Researcher: Which surface of the target does the binder cover? The target is a DDE-type integrase/transposase/recombinase from Fructobacillus fructosus, possibly a single domain of it, and the design is an 82-residue minibinder.

Target: MTKKYRKPVTEVLYAQGPNLIKQLDDQSGVWSADVTYIRVPSGQYMYFGTVYDPENRKVLAHKLSPIRDGRFVSDILVEALKRHQKPAYLHTDMGSEYTSSVFENLLATNHIRHSYS

Starting binder: EFSFDDFLELAKELARELRQILKDVKGEDQREAVRQVLKQALKKIITKIFDSGDEEADEKIDKAVDAINDFLDENEKEEKEE

Structure prediction before any mutation:
């Protein structure tokens, strides 16, 4: 079998998409954000969003909502920024909420580097 | 530094938030939904914060579940003050 498996064009598209925190000596100034879905017994889904500081093991902000979009995750980050000194990096997955223009603009406005897992 | 006290405060805040979201669901159905959502949310947080392979994380989940039971009793008393 001589045909080599090739990566898709996504390799060409990164600019600041790679994992920026993997090579840091310490994780101070790094926040992480995540959204998970939670099943409610009534058959509804709830989305649980967090911003947390893994170095200090603290949840800095959280929100529950039936809606998962860029504004949802941006509101959580705003709450964390209100109460804590901003990080140098925010680490997330590549979910559409975190790659939304509203969220990316919020990071850029606050001079926070976006790191992706 | 362990932030278990912060974790318990998170659980209390989540319970209050859930009661607001689920205000049209009453009685035992609301309580069960709050318990199940809290358990799932706390498990996700502990797995992320303490690395999913940490045996200490399992103990913290058990303690948080016990605290949720106590918090639900206290929260119900506060909500029925009228």

Modeller: It covers a face made mostly of strands. The binder's first helix lies along target residues Val59 to Leu64, while its second crosses Thr36 to Pro41, Phe48 and Tyr52. All structures and outcomes here are model predictions, with no experimental test behind them.

Researcher: What do Glu13→Thr and Glu17→Leu in the binder's first helix do, together with Gln40→Met in its second?

Modeller: The variant is predicted to bind worse than the starting design. Originally Glu13 hydrogen-bonds to the target's His62, while Glu17 and Gln40 bond to the target backbone at Leu64 and Arg39. Leucine and methionine side chains cannot make such bonds, which may matter, but the variant has no reliable pose in which to check.

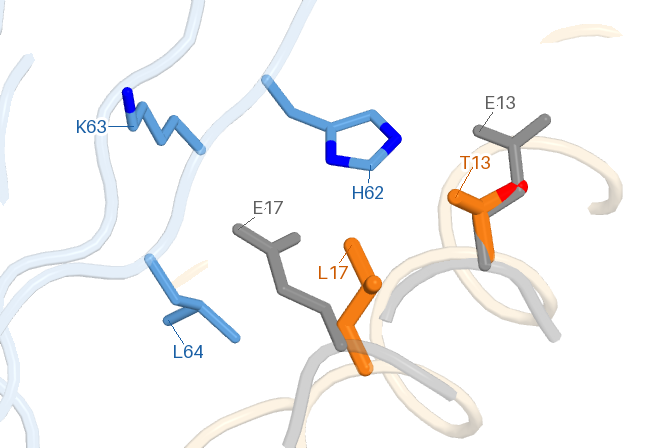
Glu17→Leu and Glu13→Thr laid onto the earlier pose near target His62, Lys63 and Leu64, with old side chains gray, new ones orange and target residues blue. Each close-up shows one of several predicted models, with close polar atoms joined by dashes; a bond that most other predictions lack is treated as absent in the text.

Researcher: And Ile49→Lys, at the end of the second helix?

Modeller: Computed binding goes down. Isoleucine rests against the target's Tyr52 and Arg57, whereas the lysine variant cannot be placed with confidence. Putting a positive charge beside that arginine is a plausible cause.

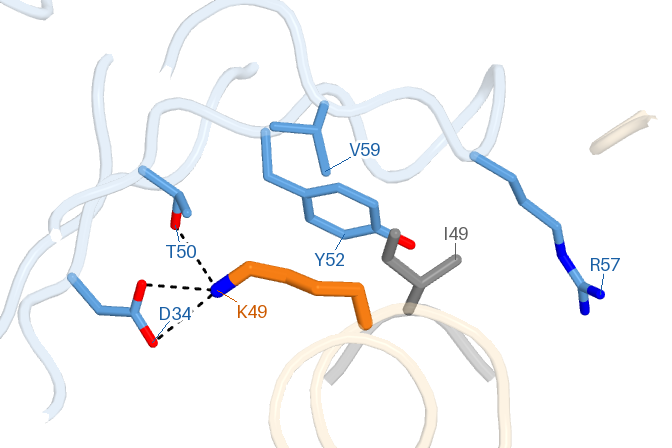
Ile49→Lys beside target Tyr52, Arg57 and Val59.

Researcher: How about Leu18→Ile, Lys44→Arg and Ile49→Ser together?

Modeller: Predicted affinity is about the same, so the starting design remains the current lead. Position 18 still meets the target's Leu64. Arg44 keeps the lysine's packing on target Thr36, adds a hydrogen bond to it and reaches Phe48. The small Ser49 leaves target Tyr52 and only grazes Arg57 and Val59, so gains and losses may cancel.

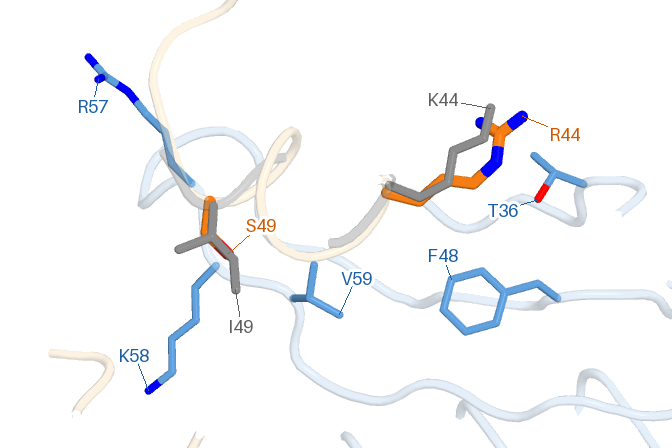
Lys44→Arg and Ile49→Ser near target Thr36, Phe48 and Arg57, with the old binder laid onto the new pose.

Researcher: What does Glu1→Tyr do at the binder's N-terminus?

Modeller: It leaves computed binding essentially unchanged. The glutamate only brushes the target's Asn56 and Lys58, and tyrosine finds no lasting partner. This end of the chain seems to contribute little.

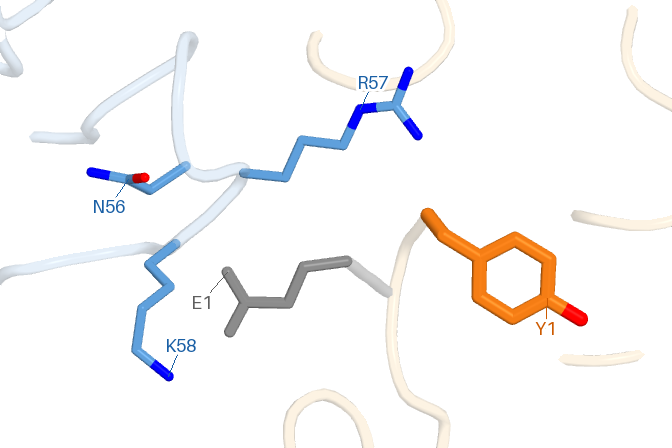
Glu1→Tyr near target Asn56, Arg57 and Lys58.

Researcher: Suppose the second helix takes Gln40→Tyr, Lys48→Thr and Ile49→Trp.

Modeller: That variant is inferior by the score. In the current lead, Gln40 sits on the target's Ile38 and bonds to the Arg39 backbone, while Lys48 and Ile49 both lean on target Tyr52. Two large rings may crowd the surface, and threonine has little reach, but without a dependable pose these are guesses.

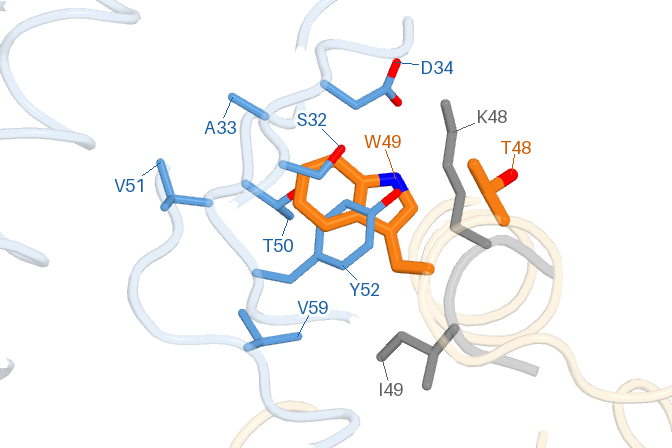
Ile49→Trp and Lys48→Thr laid onto the earlier pose near target Asp34, Thr50, Tyr52 and Val59.

Researcher: What about Ile21→Met in the first helix?

Modeller: It is predicted to bind about equally well. Like isoleucine, methionine covers the target's Met46 and Leu64, and it extends to Ser65. Meanwhile the binder's Glu17 loses its packing on target Lys63. Either hydrophobic side chain appears to serve.

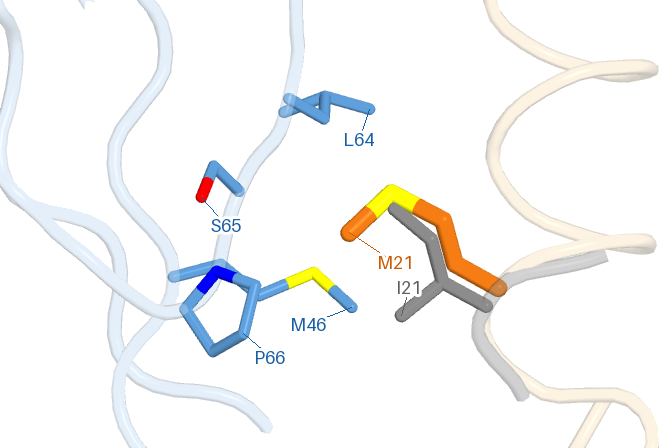
Ile21→Met beside target Met46, Leu64 and Ser65.

Researcher: How does the binder fare with Glu13→Asp, Glu17→Tyr and Ala33→Ile?

Modeller: Predicted affinity is lower, and the pose becomes uncertain. Aspartate shortens the side chain that bonds to the target's His62, tyrosine replaces the carboxylate that bonds to the Leu64 backbone, and isoleucine adds bulk where alanine meets target Pro41. Any of them could be responsible.

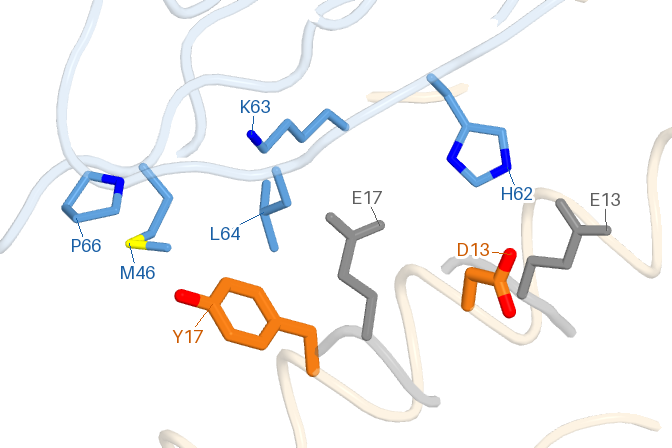
Glu17→Tyr and Glu13→Asp near target His62, Lys63 and Leu64.

Researcher: And Glu17→Gly alone?

Modeller: Computed binding goes down, with no trustworthy pose. Glycine has no side chain to lie along the target's Lys63 and Leu64 or to accept the backbone hydrogen bond, and it also tends to loosen helices. This isolates position 17 as sensitive, though both lost contacts and a less stable helix could contribute.

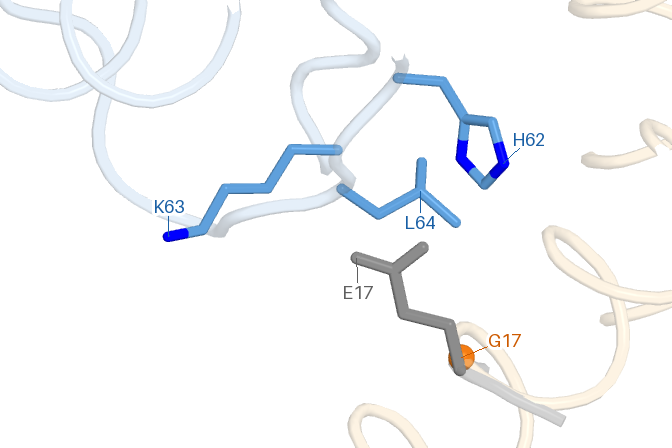
Glu17→Gly laid onto the earlier pose beside target His62, Lys63 and Leu64.

Researcher: What happens with Ile49→Leu?

Modeller: This variant is predicted to bind better and becomes the current lead. Leucine touches the same target residues, Tyr52 and Arg57, so the contacts alone do not explain the gain. It branches farther from the backbone than isoleucine, which may suit both the helix and the surface formed by the tyrosine ring and arginine stem.

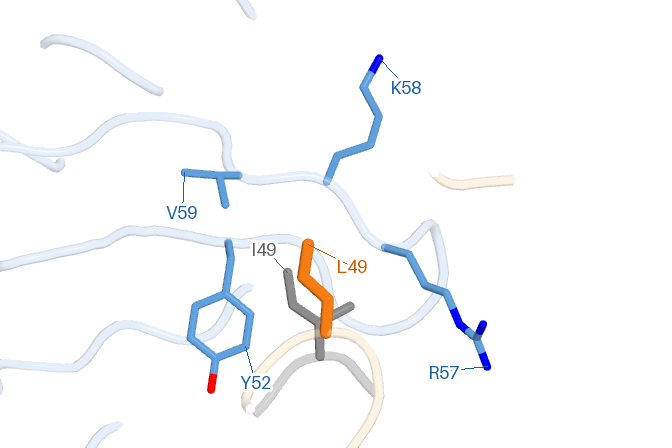
Ile49→Leu beside target Tyr52, Arg57, Lys58 and Val59.

Researcher: What about its neighbour, with Lys48→Arg?

Modeller: Predicted affinity holds roughly steady, and lysine stays. In the current lead, Lys48 forms a salt bridge with the target's Asp34 and packs against both it and Tyr52. Arginine reproduces all of this, as might be expected of another long, positively charged side chain.

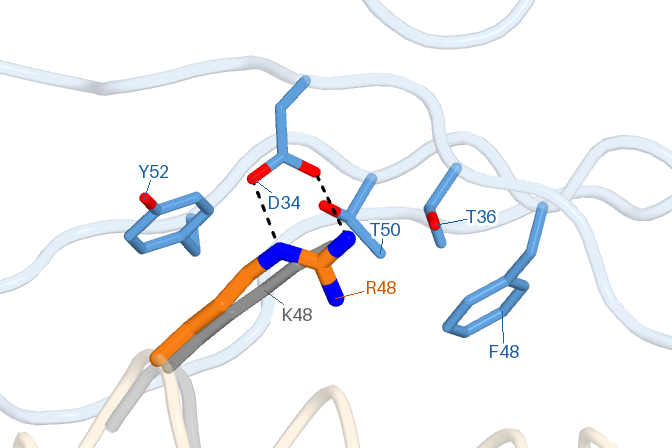
Lys48→Arg near target Asp34, Thr50 and Tyr52.

Researcher: How do Leu18→Val, Ala41→Leu and Ile46→Val work in combination?

Modeller: The variant is superior by the score, and all three mutations pass into the current lead. Ala41 reaches only the target's Phe48, whereas leucine spans Ile38, Phe48 and Leu64. Around it, the binder's Val18 nearly withdraws from Leu64, Leu14 leaves it, and Val37 leaves Ile38. Position 46 has no stable target contact either way. Leu41 may fill this hydrophobic patch better, but the mutations come together, so it cannot take sole credit.

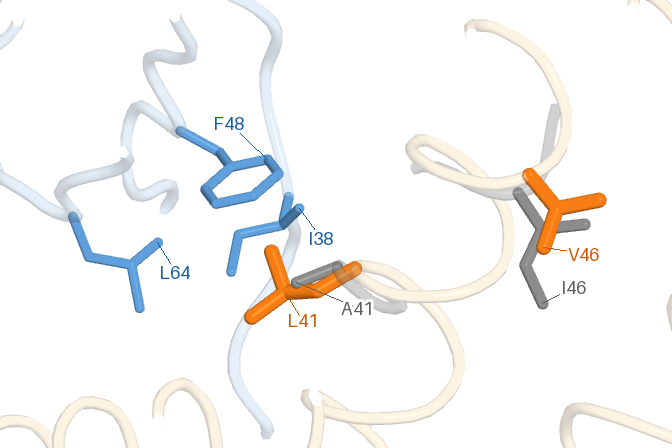
Ala41→Leu and Ile46→Val with target Ile38, Phe48 and Leu64.

Researcher: What comes of Leu10→Tyr, Glu17→Arg and Gln40→Ala?

Modeller: Computed binding goes down sharply, and no convincing pose emerges. Leu10 normally rests on the target's Val59, and Gln40 on Ile38. Glu17 in the current lead bonds to both target His62 and the Leu64 backbone. Arginine cannot accept those hydrogen bonds and brings positive charge near Lys63, which makes it a suspect, although the other mutations also disturb contacts.

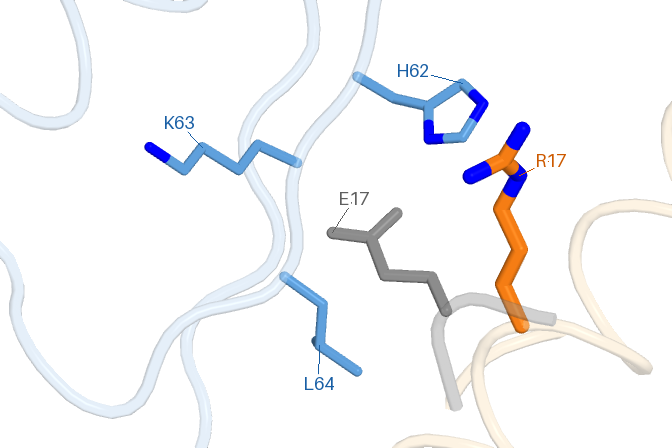
Glu17→Arg beside target His62, Lys63 and Leu64.

Researcher: How does Ile21→Met behave in this newer background?

Modeller: It is again about level by the score, so isoleucine stays. Methionine keeps the target's Met46 but exchanges Leu64 for Val40, and the binder's Glu17 again slips off target Lys63. The flexible side chain seems to redistribute the packing without improving it.

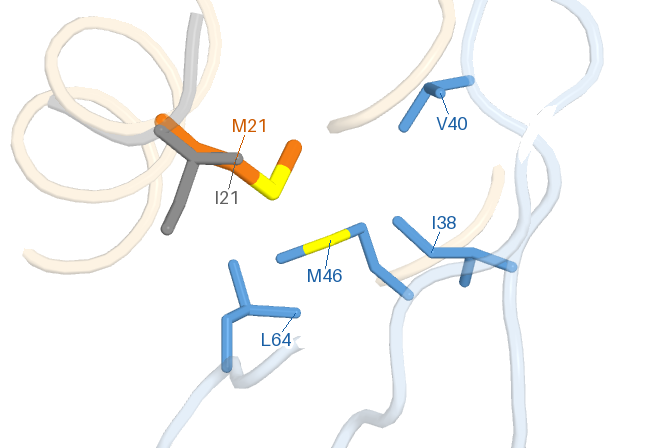
Ile21→Met among target Val40, Met46 and Leu64.

Researcher: And Leu14→His, Val18→Met and Gln40→Tyr?

Modeller: That combination is predicted to bind much worse. Histidine puts a polar ring where leucine meets the target's Phe48 and His62. Methionine adds length near target Leu64, and tyrosine replaces the glutamine lying on Ile38. Buried polarity or crowding could be the cause, but the pose is too uncertain to tell.

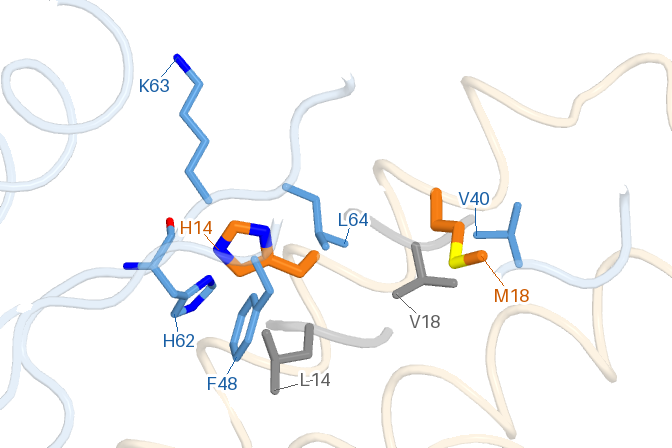
Leu14→His and Val18→Met laid onto the earlier pose near target Phe48, His62 and Leu64.

Researcher: What about Leu14→Val and Leu41→Val, with Phe50→Gln in the loop after the second helix?

Modeller: Predicted affinity is lower. Val14 hardly reaches the target's Phe48 and His62, Val41 keeps Ile38 and Phe48 but loses Leu64, and Gln50 only skims Arg57, where phenylalanine packs. The binder's Ile45 also leaves target Val59. Binder residues Val18, Leu22 and Gln36 pick up target Leu64, Met46 and Pro41, respectively, but apparently cannot make up for the thinner packing.

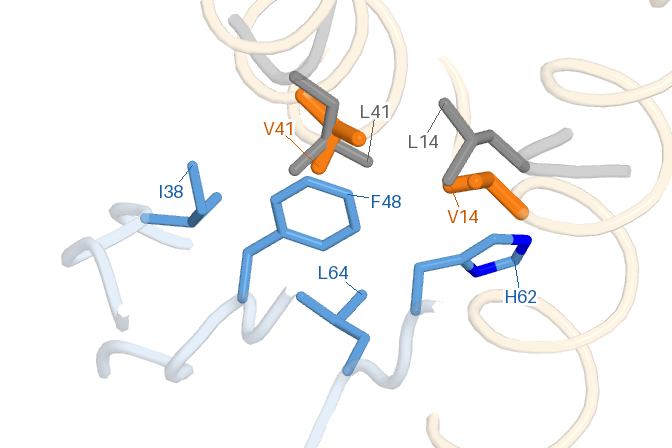
Leu41→Val and Leu14→Val with target Ile38, Phe48, His62 and Leu64.

Researcher: Consider Glu17→Arg, Leu22→Tyr and Leu41→Met.

Modeller: The variant is far inferior by the score and has no credible pose. It gives up Glu17's hydrogen bonds, puts a large ring where Leu22 meets the target's Val40, and alters the side chain over target Ile38, Phe48 and Leu64. Both variants with Arg17 drop steeply, which is suggestive, though neither isolates it.

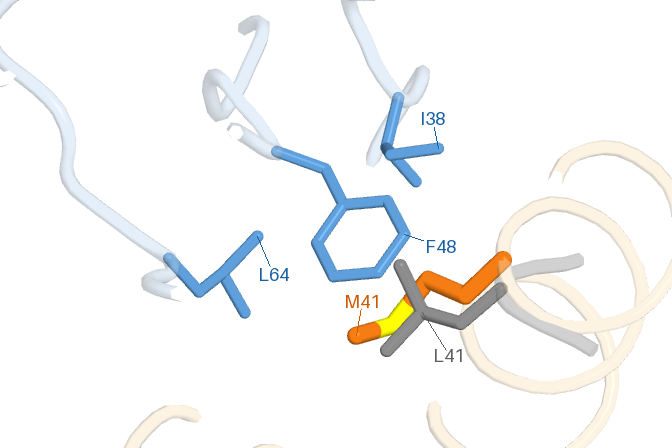
Leu41→Met beside target Ile38, Phe48 and Leu64.

Researcher: What does Lys44→Tyr do by itself?

Modeller: Computed binding barely moves, and lysine is retained. Lys44 hydrogen-bonds to the target's Thr36 and lies against it and Ile38. Tyrosine instead bonds to target Gln44 and touches Met46, with the binder in a different pose. The similar outcome therefore does not show that tyrosine fits the original site.

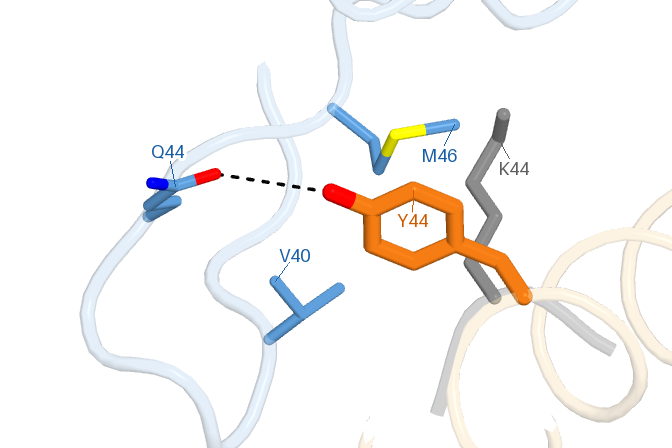
Lys44→Tyr near target Val40, Gln44 and Met46, with the old binder laid onto the new pose.

Researcher: How about Leu14→Ile, Ala33→Leu and Phe50→Asn?

Modeller: Predicted affinity is much lower. Ile14 keeps the target's Phe48 but loses His62, Leu33 still meets Pro41, and Asn50 trades packing on Arg57 for a hydrogen bond. Elsewhere, the binder's Glu17 leaves target Lys63, Val37 leaves Val40, and Gln40 loses its bond to the Arg39 backbone. These scattered losses suggest a less snug fit, without identifying which mutation causes it.

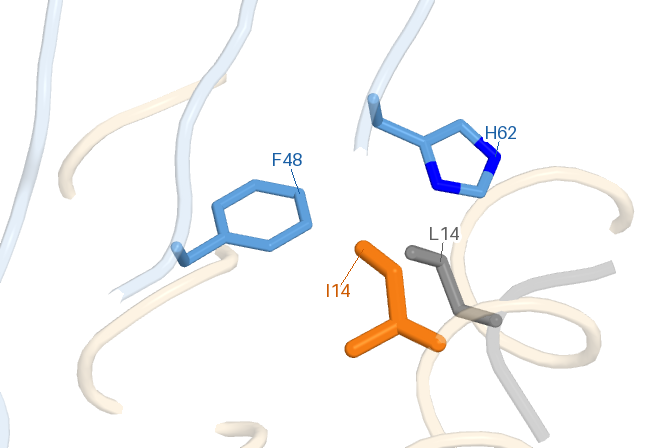
Leu14→Ile beside target Phe48 and His62.

Researcher: And Glu13→Ser, Leu14→Ile and Arg35→Glu?

Modeller: Computed binding goes up, and the current lead takes all three. Serine preserves the hydrogen bond to the target's His62, and Ile14 here retains both Phe48 and His62, so isoleucine alone is unlikely to explain the previous drop. Position 35 makes no persistent target contact before or after. The binder's Lys48 gains a hydrogen bond to target Thr50, while Gln40 loses its bond to the Arg39 backbone. These shifts do not clearly account for the gain.

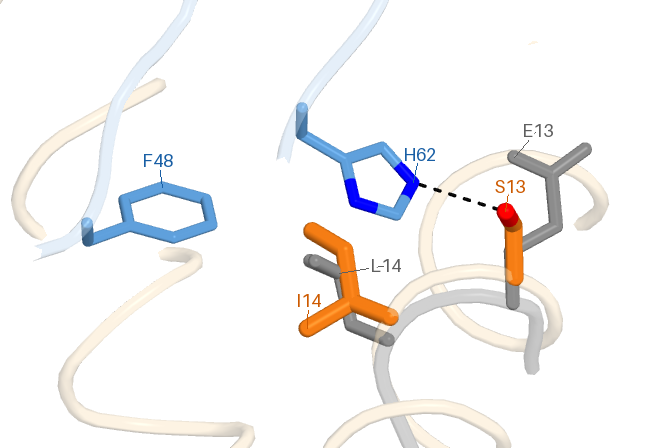
Leu14→Ile and Glu13→Ser beside target Phe48 and His62.

Researcher: Which design comes out best overall?

Modeller: That one. It carries Glu13→Ser, Leu14→Ile, Leu18→Val, Arg35→Glu, Ala41→Leu, Ile46→Val and Ile49→Leu. It is predicted to bind far better than the starting design, and its interface is modelled with confidence.

Final binder: EFSFDDFLELAKSIAREVRQILKDVKGEDQREAVEQVLKQLLKKIVTKLFDSGDEEADEKIDKAVDAINDFLDENEKEEKEE

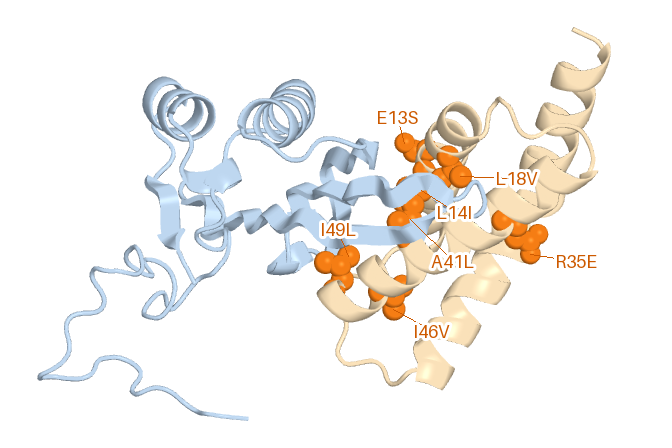
The final complex, with the target pale blue, the binder pale orange and side chains that differ from the start shown as orange spheres.

Researcher: So what does this target want from a binder?

Modeller: The predictions favor medium-sized hydrophobic side chains over the target's Ile38, Phe48, Val59 and Leu64. On the binder, that means leucine at 41 and leucine or isoleucine at 14, supported by Leu10, Ile45 and isoleucine or methionine at 21. Binder Leu22, Ala33 and Val37 cover the edge at target Val40 and Pro41. At the other end, binder Leu49 is favored against target Tyr52 and Arg57, with Phe50 beside it.

Around this packing, the favored polar residues are binder Glu17 for target His62 and the Leu64 backbone, serine or glutamate at 13 for His62, and lysine or arginine at 48 for target Asp34.

The clearest things to avoid are glycine at binder position 17 and lysine at 49, each unfavorable alone. Combined mutations also argue, less firmly, against other replacements of Glu17, shrinking 14 and 41 to valine, putting histidine at 14, and swapping Phe50 for a polar side chain.